Fitting a nanobody to a loop-rich site on a Bacillus protein

A surface made mostly of loops poses an awkward chemical problem. Its small residues offer little to grip, and its exposed backbone and charged side chains are already comfortable in water, so a binder must make up for the water it displaces. This was the setting on a 3D domain-containing protein from the Bacillus cereus group.

The target sequence: KEEERVKKIAKAKEEEKAREIAKAKEEEKTREIEKAKEEERAKEVSKNNIQSAKRELTVVATAYTADPSENGTYGGRVLTAMGHDLTANPNMRIIAVDPKVIPLGSKVWVEGYGEAIAGDTGSAIKGNRIDVLMGSKSKAMNWGRQTVKVKIL

The starting nanobody: QVQLQESGGGLVQAGGSLTLSCAVSGLISSIESTGWFRQAPGKEREFVAAIMGSDGSTYYTDSVKGRFTISRDNAKNTVFLQMNSLKPEDTAVYYCAARVPISDYPPGPHPYYLYWGQGTQVTVSS

Co-folded model of the target and the binder:
Amino acid sequence: KEEERVKKIAKAKEEEKAREIAKAKEEEKTREIEKAKEEERAKEVSKNNIQSAKRELTVVATAYTADPSENGTYGGRVLTAMGHDLTANPNMRIIAVDPKVIPLGSKVWVEGYGEAIAGDTGSAIKGNRIDVLMGSKSKAMNWGRQTVKVKIL
Amino acid sequence: QVQLQESGGGLVQAGGSLTLSCAVSGLISSIESTGWFRQAPGKEREFVAAIMGSDGSTYYTDSVKGRFTISRDNAKNTVFLQMNSLKPEDTAVYYCAARVPISDYPPGPHPYYLYWGQGTQVTVSS
């Protein structure tokens, strides 16, 4: 009678554990599905924005970094013209532009780089010229200097 | 080598106006542009406006367009932010900052906001 009671409790605990494991797996699966849906929605929004771009231009594009070892750290952080913290976010999708050609704050698509914000300027970045932010010197060197299309979204 | 000091902050009623000043001294000829930023409690510092030293072009964040005007004294020693139609959402510490090219530093043709003022509090009451 006591042995039968112990077996019943042990079975109930096993079943509870199994339900908890199944619930955890279902929750993990749900998070993965929701992440995948979010990623797909982001891709579709990007595709639609590119297709409906306001205008297109051709520019010479070089690359730059915000790596403190490459640029120095003078009095704090490396910030874009619009105040983005590149020291904290060296892989941010930001480009430097001539504001007379591409207004600061514009959302753009850059061939070979992707969607970005025109959030920065540079003393040498004038006319149909841009500078794309890269996370490292090696990535910037691999980008090199290229003629690319830019679509203002 | 560049010093910035904000002034003109204070308490103002919603709908009111306030003019911030940024006195600039030191090596002024090195400044590519001057900007205003603001930081509300619990929020990240955000860009408000900038004026380019080369041609006086101005740029504004969307939430202040039409209400705020950045300008520069002809002597080029003082940058102003005229704030009109103030809203409680404009309450923040406002900082001016000078952006300089660092041709005298390790490679990077890019100007940086190297010099910042201490900030001036603007409080907009409803």

All structures were computed, as was every verdict on whether an edit helped or hurt binding; nothing was measured. Numbering runs sequentially along each chain, not by an antibody scheme. Each round edited the baseline, meaning the best design so far.

The first round tried His110Gln in the binder's CDR3 loop. The histidine lay against the target's Tyr64 and Asp120, and hydrogen bonded to Asp120 and the backbone of Thr121. The variant was predicted to be a weaker binder than the baseline and was dropped. It had no reliable bound arrangement. Glutamine can also form hydrogen bonds, so the histidine's flat ring or exact geometry may have mattered.

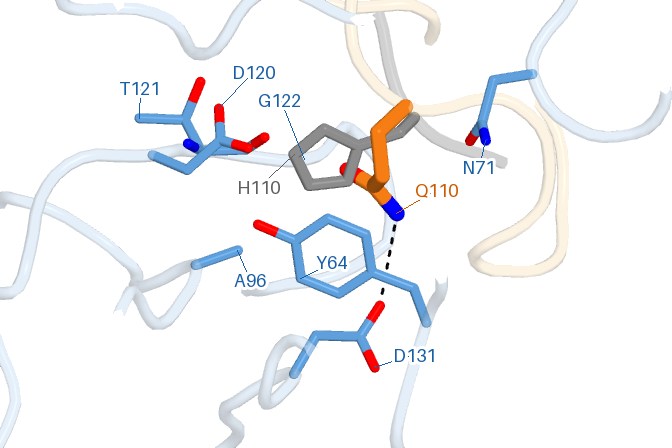
His110Gln, with the old side chain in gray, the new one in orange and target residues, including Tyr64, Asp120 and Thr121, in blue. Dashes in these pictures mark polar contacts in a single prediction; the text follows the consensus of the predictions, so the two can differ.

Next came His110Gly + Leu114Trp, changing the same histidine and a CDR3 leucine that rested on the target's Tyr74. Swapping these in was expected to weaken binding, and the baseline stayed. No dependable complex emerged. Removing the histidine side chain was a plausible cause, although the bulky tryptophan could have contributed.

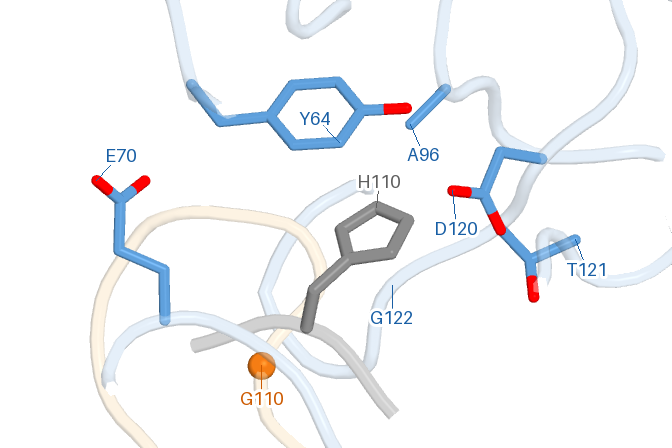
His110Gly near the target's Tyr64, Asp120 and Thr121.

Tyr113Arg + Leu114Gly altered that leucine and its CDR3 neighbor, a tyrosine that covered the target's Leu79 and Ala81 and hydrogen bonded to the Ala81 backbone. With this pair, the binder was expected to bind less tightly, and it was set aside. Its placement was uncertain. A charged arginine may have suited the nonpolar patch poorly, but the two edits could not be separated.

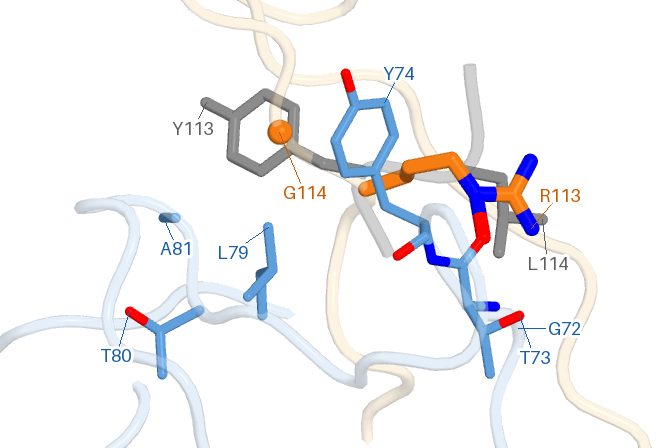
Tyr113Arg + Leu114Gly beside the target's Tyr74, Leu79 and Ala81.

Arg99Tyr replaced a CDR3 arginine that touched the target's Ala81, formed a salt bridge with Asp120 and hydrogen bonded to the side chain and backbone of Thr121. As a variant of the baseline, it was a weaker binder in the prediction and went no further. The model found no convincing fit, probably because neutral tyrosine could not replace the charge pairing with Asp120.

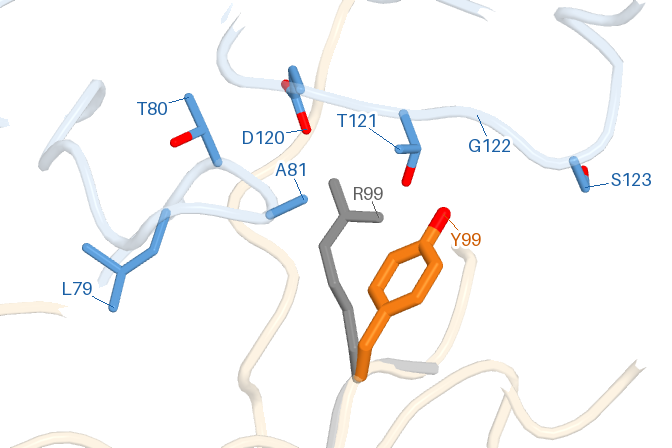
Arg99Tyr laid onto the earlier design's pose, near the target's Ala81, Asp120 and Thr121.

Tyr113Trp changed only the binder's tyrosine over the target's Leu79 and Ala81. The computed verdict was probably tighter than the baseline, and the edit was kept. The tryptophan leaned on Leu79 and hydrogen bonded to the Thr80 backbone. The binder shifted, its Tyr59 and Pro109 gaining hydrogen bonds to the backbone of the target's Ala81 and Ser123, respectively, while its His110 lost packing against Asp120. The indole likely suited this spot by combining a broad nonpolar face with a hydrogen bond donor.

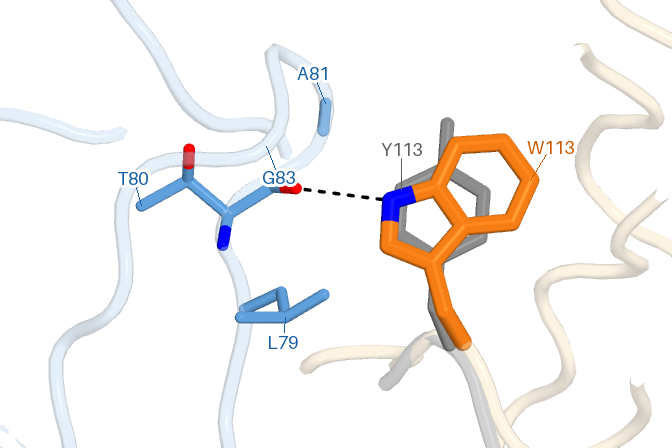
Tyr113Trp among the target's Leu79, Thr80 and Ala81.

Pro107Tyr replaced a CDR3 proline that only grazed the target's Glu70. This variant was predicted to be a stronger binder and became the baseline. The tyrosine reached the target's Gly144, where the lack of a side chain may have let a ring lie close. Elsewhere, the binder's Arg45 met Tyr74 as Leu114 left it, Pro111 met Thr121, and Asp55 formed a salt bridge with Lys100, so the benefit may have been partly indirect.

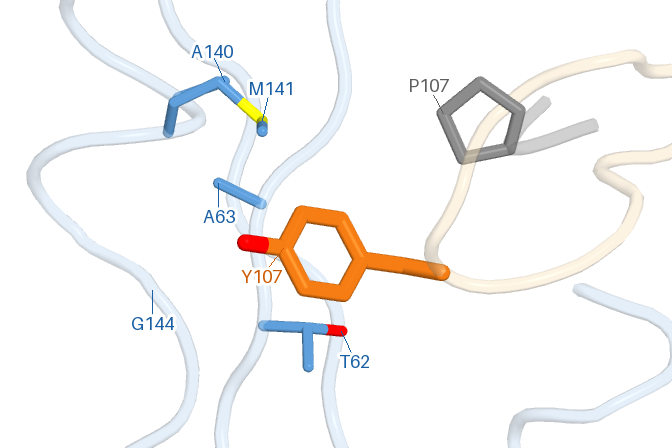
Pro107Tyr, with the old binder laid onto the new pose, near the target's Met141 and Gly144.

Met52Arg + Trp113Arg changed a CDR2 methionine touching the target's Pro99, along with the tryptophan, which now covered Leu79 and Ala81 and bonded to the Thr80 and Ala81 backbone. These swaps were predicted to leave a much weaker binder and were discarded. No trustworthy pose remained. Both put charge against nonpolar surface, and either could have been responsible.

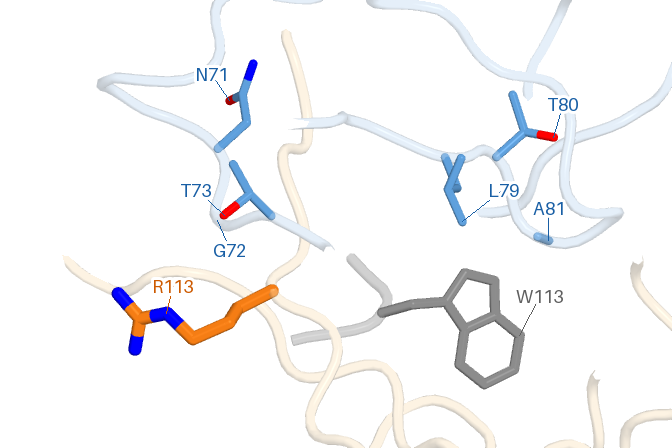
Trp113Arg laid onto the earlier design's pose, beside the target's Leu79, Thr80 and Ala81.

Ile102Arg replaced a CDR3 isoleucine that sat against the target's Asn71. With it, the binder was expected to bind far less tightly, so isoleucine stayed. The arginine hydrogen bonded to the backbone of the target's Pro68 and Asn71, but the binder moved. Despite some fresh packing, its Asp55 lost the Lys100 salt bridge, His110 its bond to Asp120, and Pro111 its contact with Thr121. The new bonds apparently cost more than they returned.

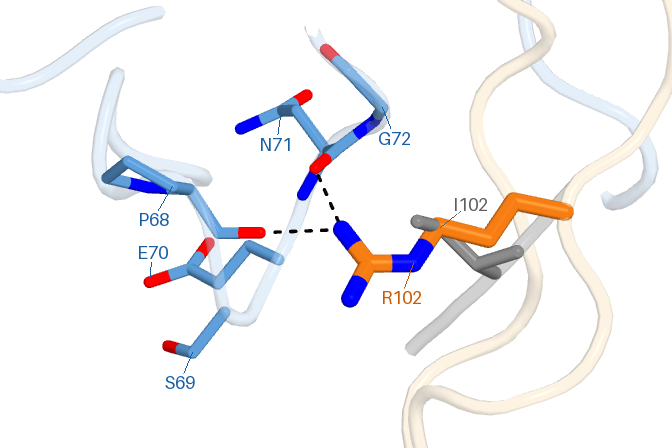
Ile102Arg by the target loop running from Pro68 to Gly72.

His110Phe + Leu114Tyr revisited the histidine, still against the target's Tyr64 and bonded to Asp120 and Thr121, and the leucine, now beside Gly72. The pair made a far weaker binder in the model and was rejected. Tyrosine kept the Gly72 contact, and phenylalanine lay against Tyr64 and Asp120 without the hydrogen bonds. The binder's Pro111 also left Thr121. This suggested that a ring alone was insufficient at 110, though the tyrosine's share was unknown.

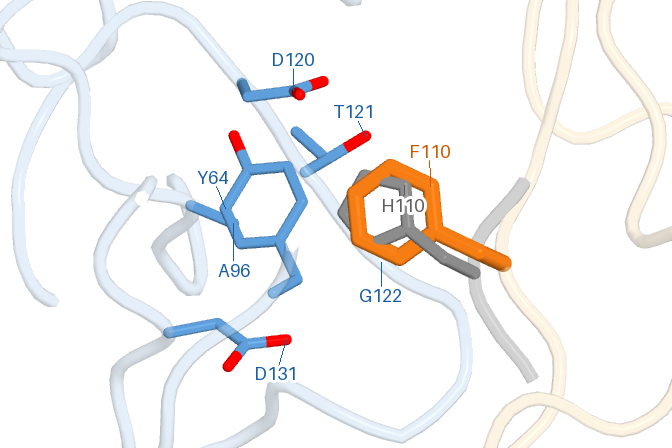
His110Phe near the target's Tyr64, Asp120 and Thr121.

Ser103Arg + Tyr105Pro changed two CDR3 residues that brushed the target's Glu70, the tyrosine also skimming Thr65. The prediction was probably looser than the baseline, which stood. Neither new residue held a lasting contact, and packing elsewhere was reshuffled, with both gains and losses. The contacts offered no clear explanation.

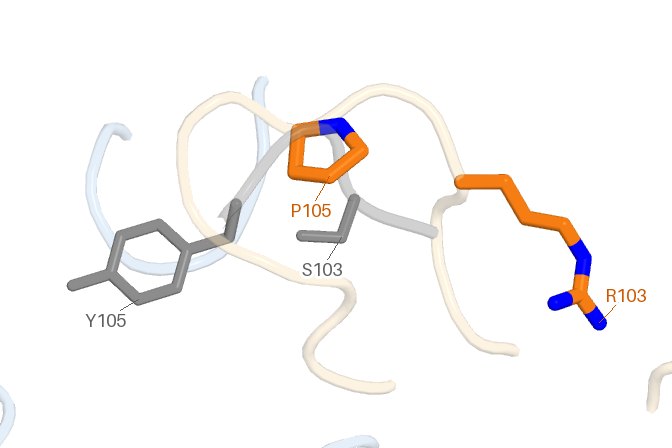
Ser103Arg + Tyr105Pro, with the old binder laid onto the new pose and no target residue close enough to draw.

Arg99Lys exchanged one positive side chain for another at the binder position touching the target's Ala81, Asp120 and Thr121. This variant was predicted to be a far weaker binder and was dropped. It could not be placed with confidence. Charge alone seemed inadequate: arginine's longer reach and flat, multi-donor tip probably let it engage Asp120 and Thr121 together.

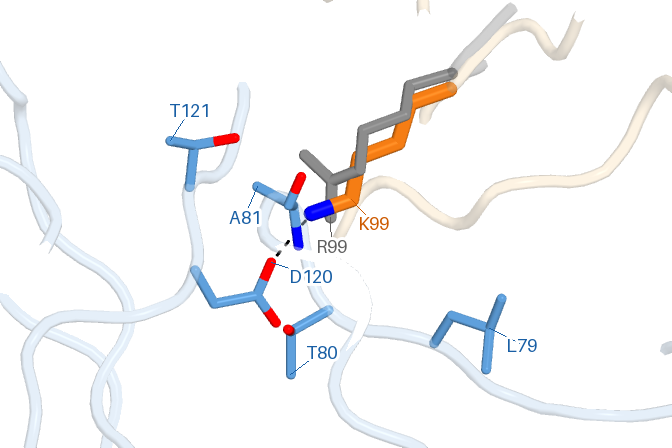
Arg99Lys near the target's Ala81, Asp120 and Thr121.

Met52Phe + Leu114Gly changed the binder's methionine on the target's Pro99 and its leucine on Gly72. Swapping these in was expected to strengthen binding, and both were carried forward. Phenylalanine spanned the target's Pro99, Leu104 and Thr121, while glycine made no persistent contact. The binder shifted, bringing its Tyr112 onto Gly72 and giving up packing by its Phe37, Asp55 and Pro111. Fuller coverage of a nonpolar patch was a plausible reason, but the glycine may also have helped the loop settle.

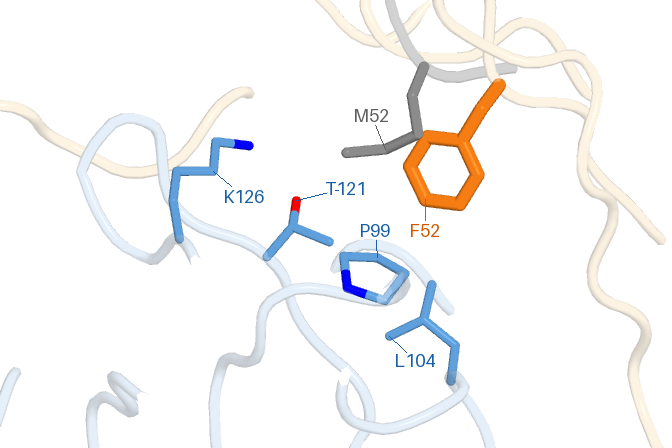
Met52Phe beside the target's Pro99, Leu104 and Thr121.

Glu32Gln + Arg99Ser altered a CDR1 glutamate that hydrogen bonded to the target's Thr121, together with the arginine bridging Asp120 and Thr121. With both, the binder was expected to bind much less tightly, and neither was kept. No credible complex formed. Both edits disturbed partners of Thr121, so this round alone could not apportion the loss.

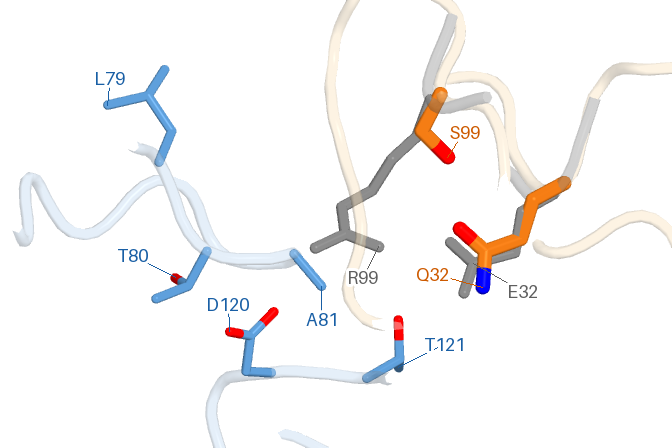
Glu32Gln + Arg99Ser laid onto the earlier design's pose, near the target's Asp120 and Thr121.

Arg99Ser then changed only that arginine, the binder's salt bridge partner for the target's Asp120. It too was a far weaker binder by prediction and was discarded, again lacking a reliable pose. Short, neutral serine presumably could not do the arginine's job. This edit was enough for a large loss, leaving the effect of Glu32Gln unresolved.

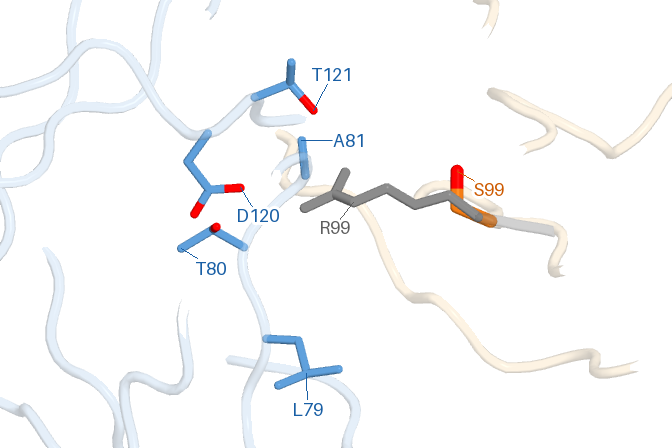
Arg99Ser laid onto the earlier design's pose, near the target's Ala81, Asp120 and Thr121.

Ser54Asp + Tyr105Gly changed a CDR2 serine and a CDR3 tyrosine, neither in regular contact with the target. The model rated the pair probably tighter, and it became the baseline. The aspartate formed a salt bridge with the target's Lys100, the glycine stayed out of contact, and the binder's His110 gained packing against Asp131. The charge pair was the most visible explanation, although a more flexible CDR3 could have contributed.

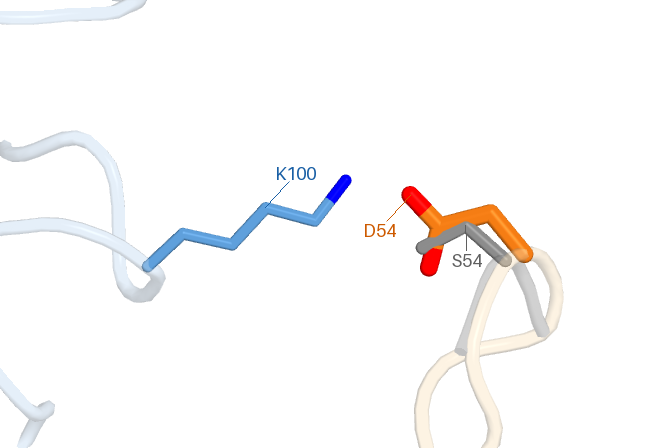
Ser54Asp beside the target's Lys100.

His110Lys + Trp113Ser replaced the histidine, now nestled among the target's Tyr64, Gly122 and Asp131 and bonded to Asp131 and the Thr121 backbone, and the tryptophan over Leu79 and Ala81. The variant was predicted to be a much weaker binder and was rejected. No well-defined pose survived. Each edit removed a ring that both packed and hydrogen bonded, so either might have sufficed.

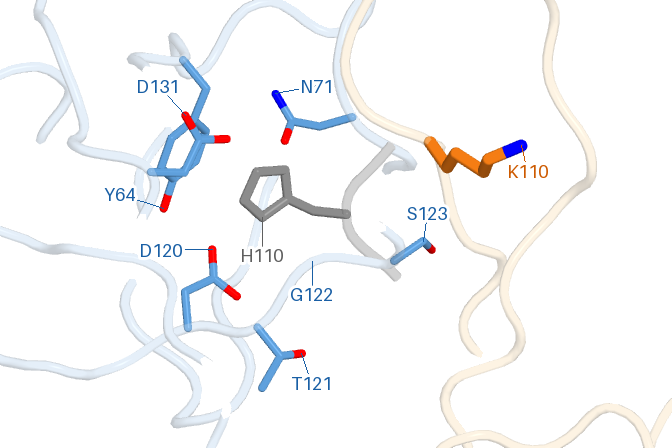
His110Lys laid onto the earlier design's pose, near the target's Tyr64, Thr121 and Asp131.

Phe52Tyr + Pro109Phe changed the phenylalanine spanning the target's Pro99, Leu104 and Thr121, and a CDR3 proline whose backbone bonded to Ser123. These swaps were expected to weaken binding greatly, and the baseline held. Tyrosine retained only Pro99, and the binder's Tyr59 lost its bond to the Ala81 backbone. The new phenylalanine touched the target's Ser69 and Glu70 and still bonded to Ser123 through its backbone. The added hydroxyl may have fitted the nonpolar patch badly, or losing proline may have loosened the loop.

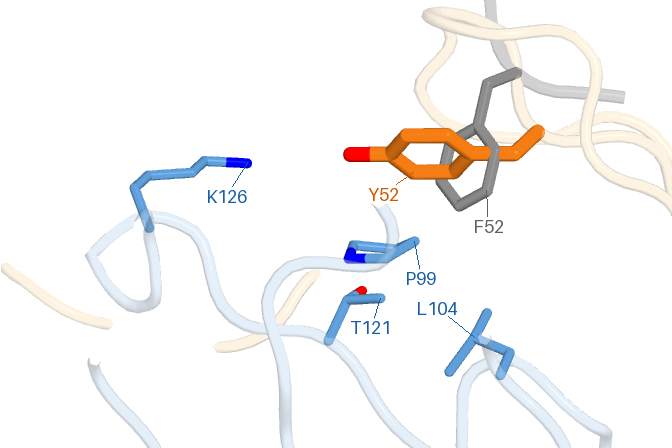
Phe52Tyr near the target's Pro99, Leu104 and Thr121.

The best design overall carried Met52Phe + Ser54Asp + Tyr105Gly + Pro107Tyr + Tyr113Trp + Leu114Gly. It was predicted to bind far better than the starting nanobody, with a confidently modelled interface.

Its sequence: QVQLQESGGGLVQAGGSLTLSCAVSGLISSIESTGWFRQAPGKEREFVAAIFGDDGSTYYTDSVKGRFTISRDNAKNTVFLQMNSLKPEDTAVYYCAARVPISDGPYGPHPYWGYWGQGTQVTVSS

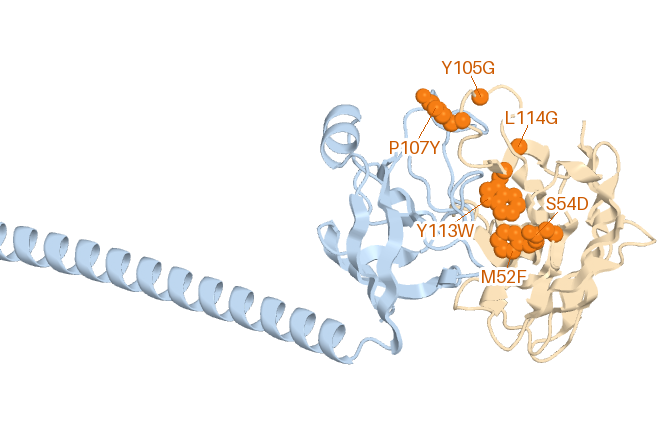
The final complex, with the target in pale blue, the binder in pale orange and side chains that differ from the start as orange spheres.

For this target, the predictions favored a precise polar core: arginine at binder position 99 for the target's Asp120 and Thr121, and histidine at 110 beside Tyr64, bonding to the Thr121 backbone and a nearby aspartate. Around it they favored aromatic rings on nonpolar patches, with tryptophan at 113 over Leu79 and Ala81 and phenylalanine at 52 over Pro99 and Leu104, plus aspartate at 54 facing Lys100. The evidence for 52 and 54 came from paired edits. Tyrosine at 107 helped, though its Gly144 contact was not part of the final interface, and glycine was acceptable at 105 and 114. The binder's Phe37, Phe47, Tyr59 and Trp116 supplied further packing but were never varied.

The predictions argued against replacing Arg99, even with lysine, against replacing His110, and against arginine in place of Ile102. Less certainly, because those edits came in pairs, they disfavored charged or more polar replacements for Phe52 and Trp113.